Biochemist: The target is a bacterial Tyr recombinase domain-containing protein: MAYPVVIPDAIAMQLERRSGNVSRQFTEALAVQKYRTRGFTAFQVGEMLGHASRRKTDAFLKKHHCYGYTEKDFEQDGRTLDELFTAMKI

The starting design is a 91-residue minibinder: SRDLTWGEENEILARALLRARELARRLGVSPEDVEEAKRALIYIVEGDAPEVPLPGGRIKPVRVEPGMSREEALRLLERFVDDFLEAAREQ

The predicted pose of the binder on its target:
């Protein structure tokens, strides 16, 4: 499911000239902001941006000066492992 | 790319933690030590912490490096588990 965003045409054209794909620019900017404010984990950033590996998400976040492995990241990774163990019936 | 996927990282973490639980039963180490091993394993694979404290105050430089195969990463984690729980038993 996609959520449409309305941007004045002149502004969209300006954004496109500067950095290209406007839709991608919004998606990336939102992911960075949500990570910085602890609204997203690195996993959620990766899901939003279509990253197949943690390494790609980590590189993206480092490129945007988002450093560190947060407590929220640790909690998410722990839940993921707990779910996997449940699925393995152990 | 040669990077491990999120799913592959989760799988090797789960297999290493299974090893930790099996070894802990044999050694009689506490459930708290297994939980600390789980924390350390997550940090080795998914965190930014390339050095991990062992029980007894020792430090081990351990990290899944870019380009490491699934088998190499699992072997690294299993060795870490062995070292971690041996250190816990000595305490």
């Amino acid at each position: 499911m996609a959520y449409p965003v309305v941007i004045p045409d002149a502004i969209a054209m300006q954004l496109e000239r500067r950095s290209g794909n406007v839709s991608r620019q919004f998606t990336e900017a939102l992911a960075v902001q949500k990570y910085r404010t602890r609204g997203f984990t690195a996993f959620q950033v990766g899901e939003m941006l279509g990253h197949a590996s943690r390494r790609k998400t980590d590189a993206f976040l480092k490129k945007h000066h988002c450093y560190g492995y947060t407590e929220k990241d640790f909690e998410q990774d722990g839940r993921t492992l707990d779910e996997l163990f449940t699925a393995m019936k152990i | 790319s040669r990077d491990l996927t999120w799913g592959e990282e989760n799988e090797i973490l789960a297999r290493a933690l299974l090893r930790a639980r099996e070894l802990a039963r044999r050694l009689g180490v506490s459930p708290e030590d297994v939980e600390e091993a789980k924390r350390a394993l997550i940090y080795i694979v998914e965190g930014d912490a390339p050095e991990v404290p062992l029980p007894g105050g020792r430090i081990k430089p351990v990290r899944v490096e870019p380009g490491m195969s699934r088998e190499e990463a699992l072997r690294l984690l299993e060795r870490f588990v062995d070292d971690f729980l041996e250190a816990a038993r000595e305490q």

What is the site like?

Structural biologist: It is mostly helical, with basic R54 and R55, acidic D77 and D82, aromatic F43, Y69 and F74, and a hydrophobic stretch of L81, L84, F85, M88 and I90. Every structure and effect on binding here is computed rather than measured.

Biochemist: Does L18K, in the binder's first helix, reduce affinity?

Structural biologist: Yes, predicted affinity decreases. Neither the starting design nor this mutant can be placed reliably on the target, so contacts offer no explanation. The start remains the baseline.

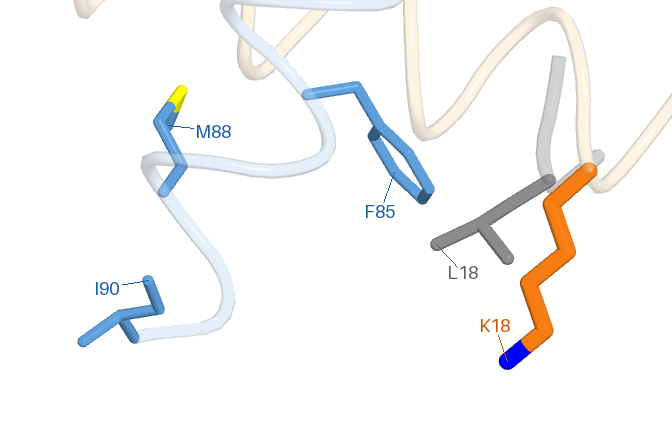
L18K near target F85, M88 and I90, with the old side chain gray, the new one orange and target residues blue. Here and below, any dashes link polar atoms that lie close in one sampled model; the discussion ignores those that don't recur across predictions.

Biochemist: Do D3N, in a loop, and W6M, in the first helix, together loosen the hold?

Structural biologist: Yes, the modelled hold is reduced. There is still no dependable pose, and the two effects cannot be separated.

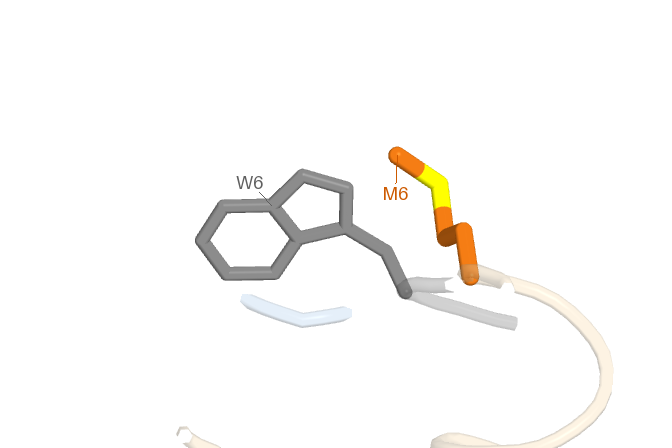
W6M, with the old binder overlaid on the new pose and no target residue close enough to draw.

Biochemist: Is the effect of L18K with the loop mutation D48T positive, negative or null?

Structural biologist: Strongly positive in the prediction, making this the baseline. A well-defined pose appears, with binder K18 against target F85 and I90, and binder T48 grazing target Y69. Since L18K alone does worse, D48T matters, though whether it needs K18 is unknown.

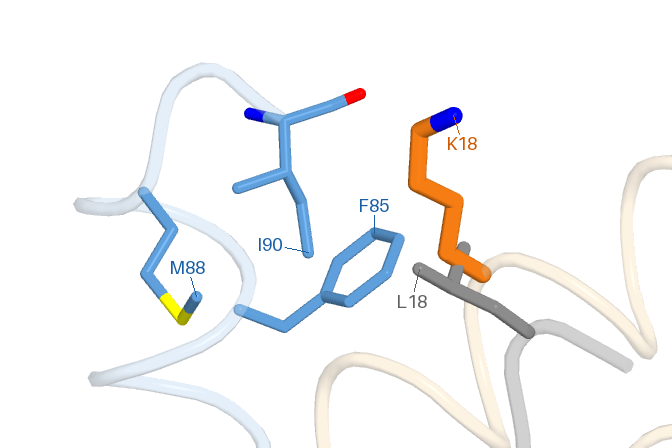
L18K beside target F85, M88 and I90.

Biochemist: Do R21Y and Y43A, in the first and second helices, reduce affinity?

Structural biologist: Yes, predicted affinity falls sharply, and the pose becomes uncertain. Binder R21 rests on target F85, and binder Y43 on target Y69 and F74. Alanine would give up that aromatic packing, but either mutation could be responsible.

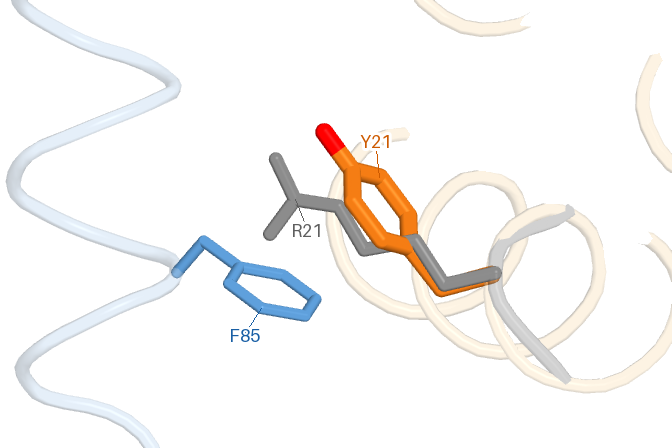
R21Y overlaid on the baseline pose, beside target F85.

Biochemist: Does N10H, in the first helix, weaken the hold?

Structural biologist: Yes, the computed hold is far weaker, with no reliable placement. Binder N10 only brushes target T80, L81 and L84, which hardly explains so large a loss.

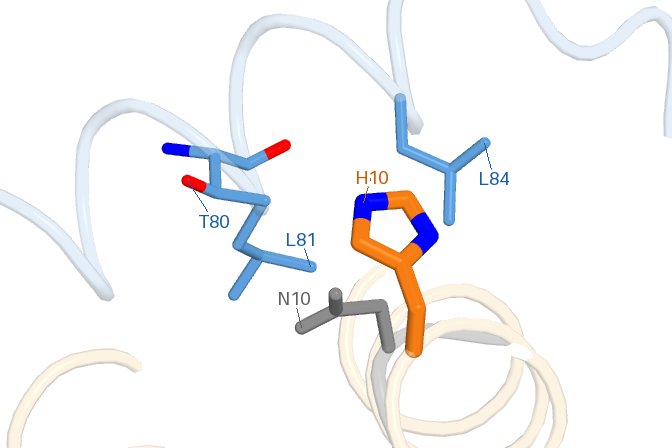
N10H overlaid on the baseline pose, near target T80, L81 and L84.

Biochemist: Which way does W6Q move affinity, if at all?

Structural biologist: Steeply down, by prediction, and the pose is no longer trustworthy. Binder W6 nestles against target A42, F43, S53 and R54, with hydrogen bonds to the backbone of A52 and S53. Glutamine probably cannot replace the broad indole surface.

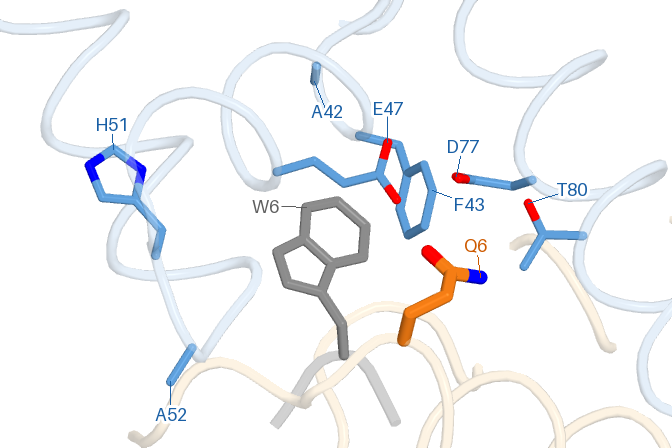
W6Q overlaid on the baseline pose, with target residues including A42, F43 and A52.

Biochemist: Does E9W, also in the first helix, reduce affinity?

Structural biologist: Yes, expected affinity drops greatly, leaving no clear pose. Binder E9 lies against target R54 and forms a salt bridge with it, which neutral tryptophan cannot do.

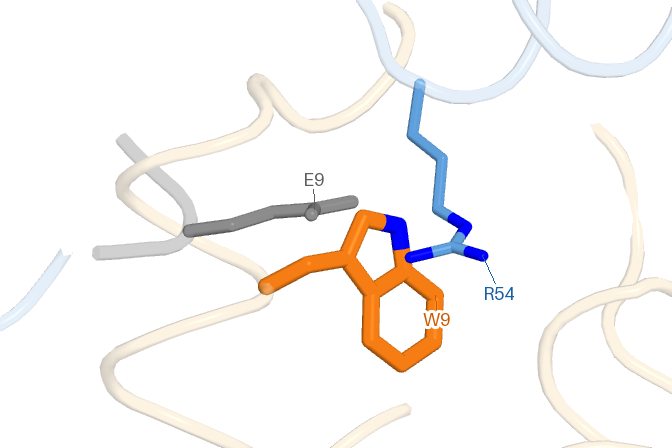
E9W beside target R54.

Biochemist: Does the polar replacement E9N loosen the hold?

Structural biologist: Yes, the modelled hold is much weaker, and placement is again uncertain. Asparagine is small, so bulk is unlikely to be the whole problem. Both replacements remove the charge facing target R54.

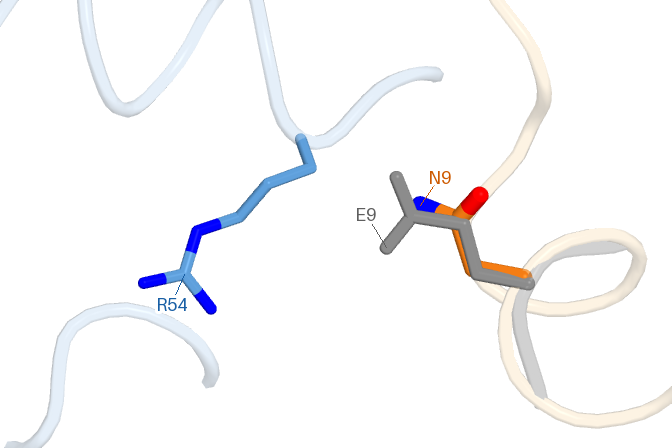
E9N beside target R54.

Biochemist: Is E46V, in the second helix, positive, negative or neutral?

Structural biologist: Positive for predicted affinity, and it joins the baseline. Both side chains contact target R54 and Y69, but glutamate sits near target D58, so valine plausibly relieves repulsion between like charges. Binder T48 also settles against Y69.

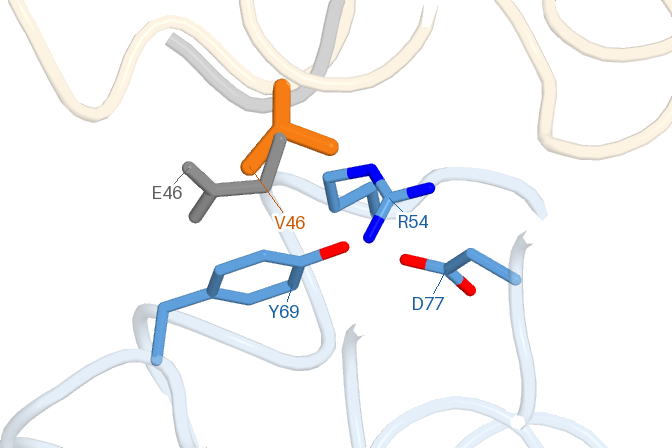
E46V among target R54, Y69 and D77.

Biochemist: Does D3Q reduce affinity?

Structural biologist: Yes, computed affinity decreases. Binder D3 makes a salt bridge with target R55. Glutamine stays against R55 and adds a hydrogen bond to target S53, apparently too little to repay the lost charge pair.

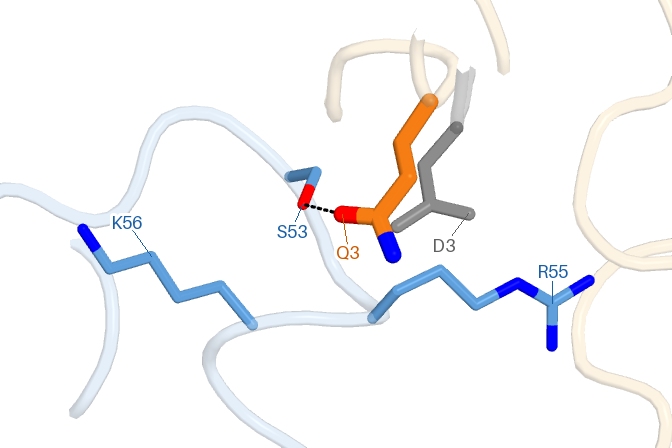
D3Q near target S53, R55 and K56.

Biochemist: Does E9D, which keeps the charge, weaken the hold?

Structural biologist: Yes, the predicted hold is greatly reduced, with no credible pose. Aspartate is one methylene shorter than glutamate, suggesting that pairing with target R54 takes reach as well as charge.

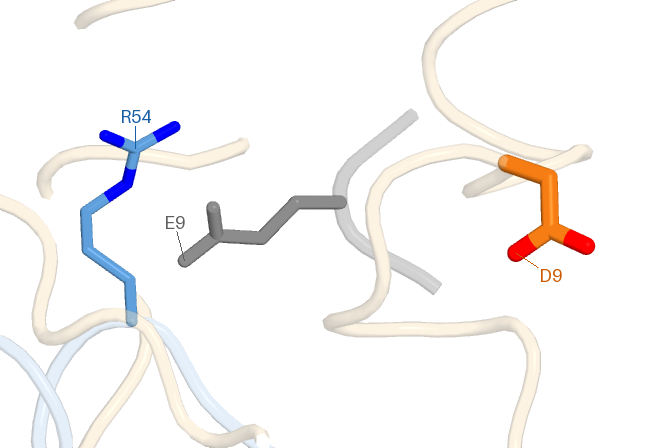
E9D overlaid on the baseline pose, beside target R54.

Biochemist: Is the effect of E9Q positive, negative or null?

Structural biologist: Strongly negative, as modelled. Glutamine has the reach to lie against target R54, but a hydrogen bond replaces the salt bridge. Length without charge seems insufficient too.

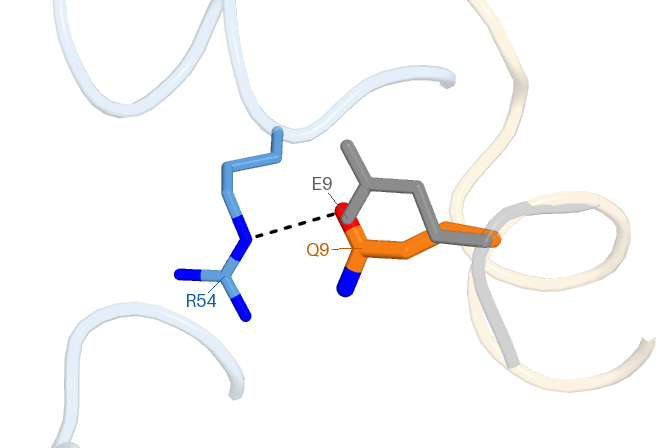
E9Q beside target R54.

Biochemist: Does N10Y reduce affinity?

Structural biologist: No, predicted affinity increases, and this becomes the baseline. Where asparagine skims the surface, tyrosine presses against target F43, D77 and T80 and hydrogen-bonds to D77. That apparently outweighs contacts lost between binder A14 and target L84, and binder L17 and target L81. The shorter histidine may be unable to do the same.

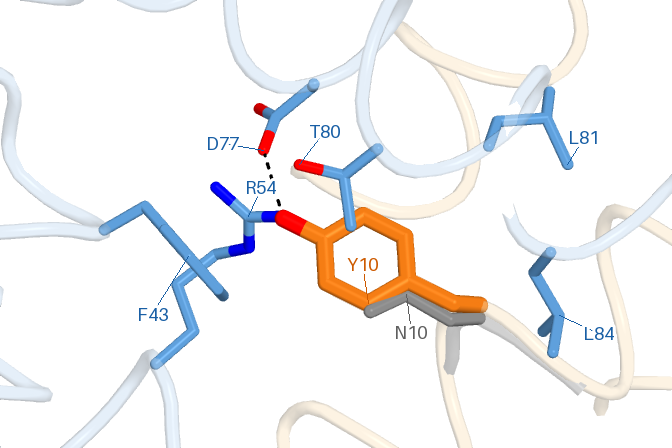
N10Y among target F43, R54, D77, T80, L81 and L84.

Biochemist: Does E9Q with L13M, one helical turn along, loosen the hold?

Structural biologist: Yes, the computed hold is reduced. Binder Q9 again offers target R54 a hydrogen bond instead of a salt bridge, while methionine, like leucine, contacts target L81. Binder D3 regains its salt bridge with target R55, which the current baseline lacks.

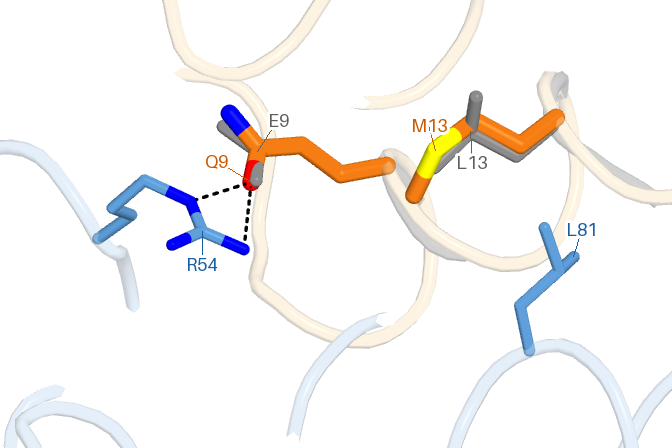
E9Q and L13M with target R54 and L81.

Biochemist: How do E9K and E11D together affect affinity?

Structural biologist: Very negatively in the prediction, with the placement unresolved. Lysine would bring a positive charge up to target R54, whereas binder E11, in the same helix, only grazes target L84. Repulsion is a plausible cause, but neither mutation is isolated.

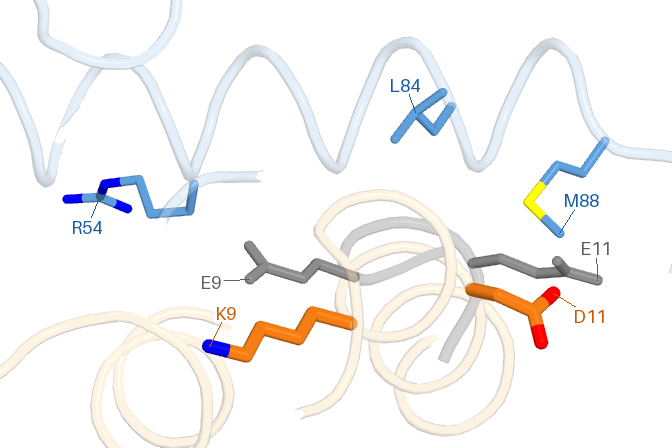
E9K and E11D with target R54, L84 and M88.

Biochemist: Does E9Q alone reduce affinity now that the binder has Y10?

Structural biologist: Yes, modelled affinity falls steeply. The salt bridge to target R54 again becomes a hydrogen bond. Binder D3 pairs with target R55 and binder L17 meets target L81, without making up the loss. The milder decline with L13M suggests that methionine cushions it, though the contacts don't show how.

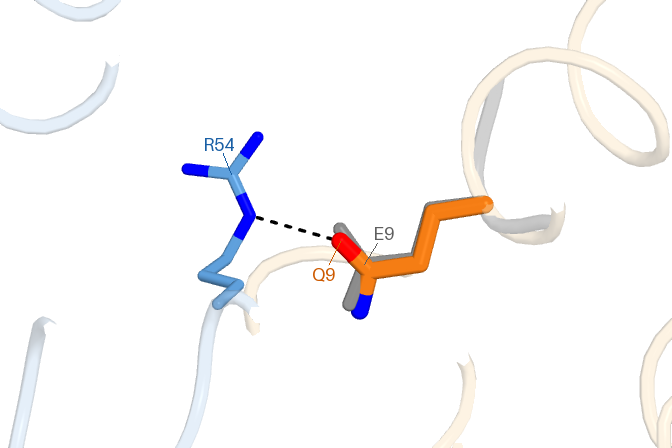
E9Q next to target R54.

Biochemist: Do the loop mutation T5I and E9Y together weaken the hold?

Structural biologist: Yes, the expected hold is far weaker, and no pose is convincing. Binder T5 has only glancing contact with target A52 and S53. Losing E9's salt bridge fits the earlier mutants, though T5I may contribute.

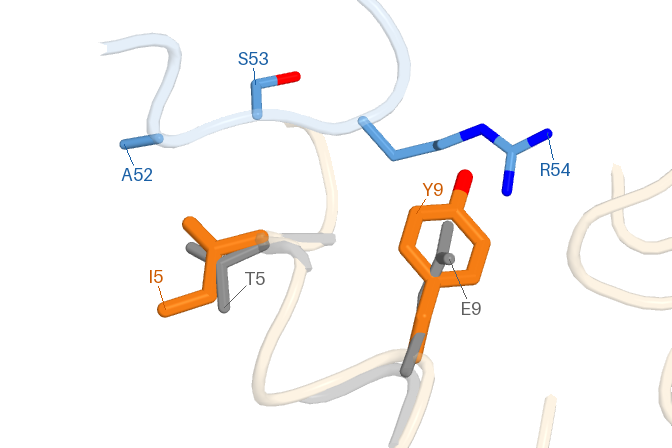
E9Y and T5I near target A52, S53 and R54.

Biochemist: Is D3Y with A14L, in the first helix, positive, negative or neutral?

Structural biologist: Strongly negative for predicted affinity. Binder Y3 stays against target R55, and L14 adds target L81 and L84 to alanine's partners, F85 and M88. Binder Y10 and L17 gain target L84 and L81 respectively, but binder W6 loses target T57, and Y10 no longer presses on target D77. Added bulk at either position may shift the helix.

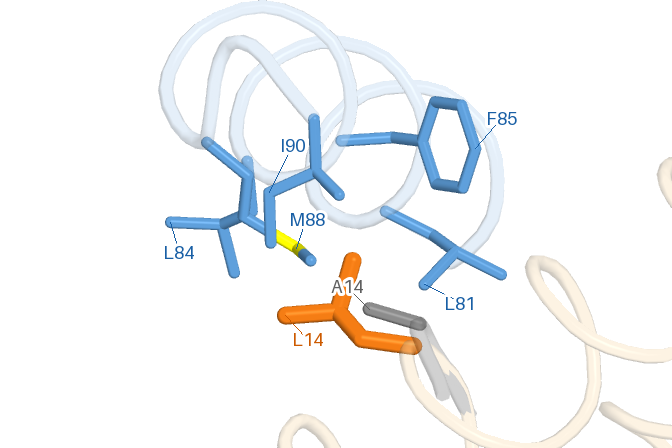
A14L among target L81, L84, F85, M88 and I90.

Biochemist: Which design comes out best overall?

Structural biologist: The one carrying N10Y, L18K, E46V and D48T, predicted to bind far better than the start: SRDLTWGEEYEILARALKRARELARRLGVSPEDVEEAKRALIYIVVGTAPEVPLPGGRIKPVRVEPGMSREEALRLLERFVDDFLEAAREQ

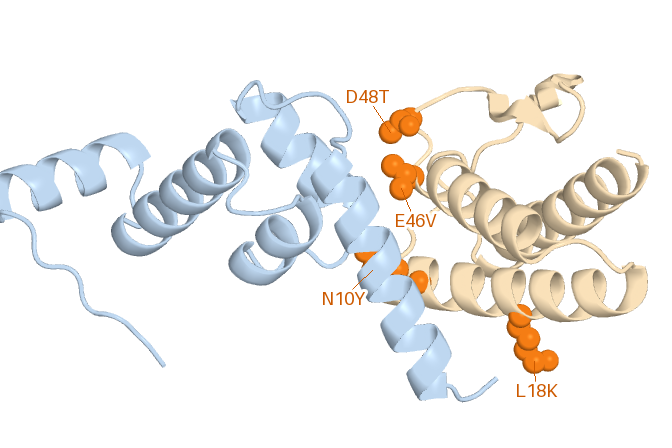
The final complex, with the target pale blue, the binder pale orange and side chains that differ from the start as orange spheres.

Biochemist: What does this target want from a binder?

Structural biologist: The predictions favor a first helix with tryptophan at 6 against target F43 and its neighbors, glutamate at 9 with the charge and reach for target R54, and tyrosine at 10 hydrogen-bonding to target D77. Binder L13, A14, L17, K18 and R21 cover the target's hydrophobic stretch.

On the second helix, binder R39, I42 and Y43 gather around target F74, and binder K38 pairs with target D82, though none is tested alone. Near target Y69, the predictions prefer uncharged valine at 46 and threonine at 48 to acids, the latter seen only alongside K18. Facing target R55, aspartate at 3 fares better than glutamine.

They argue against replacing binder E9, even conservatively, shrinking W6, or putting histidine at 10. They also caution against adding bulk merely to gain contacts, since touching more of the target can still mean weaker predicted binding.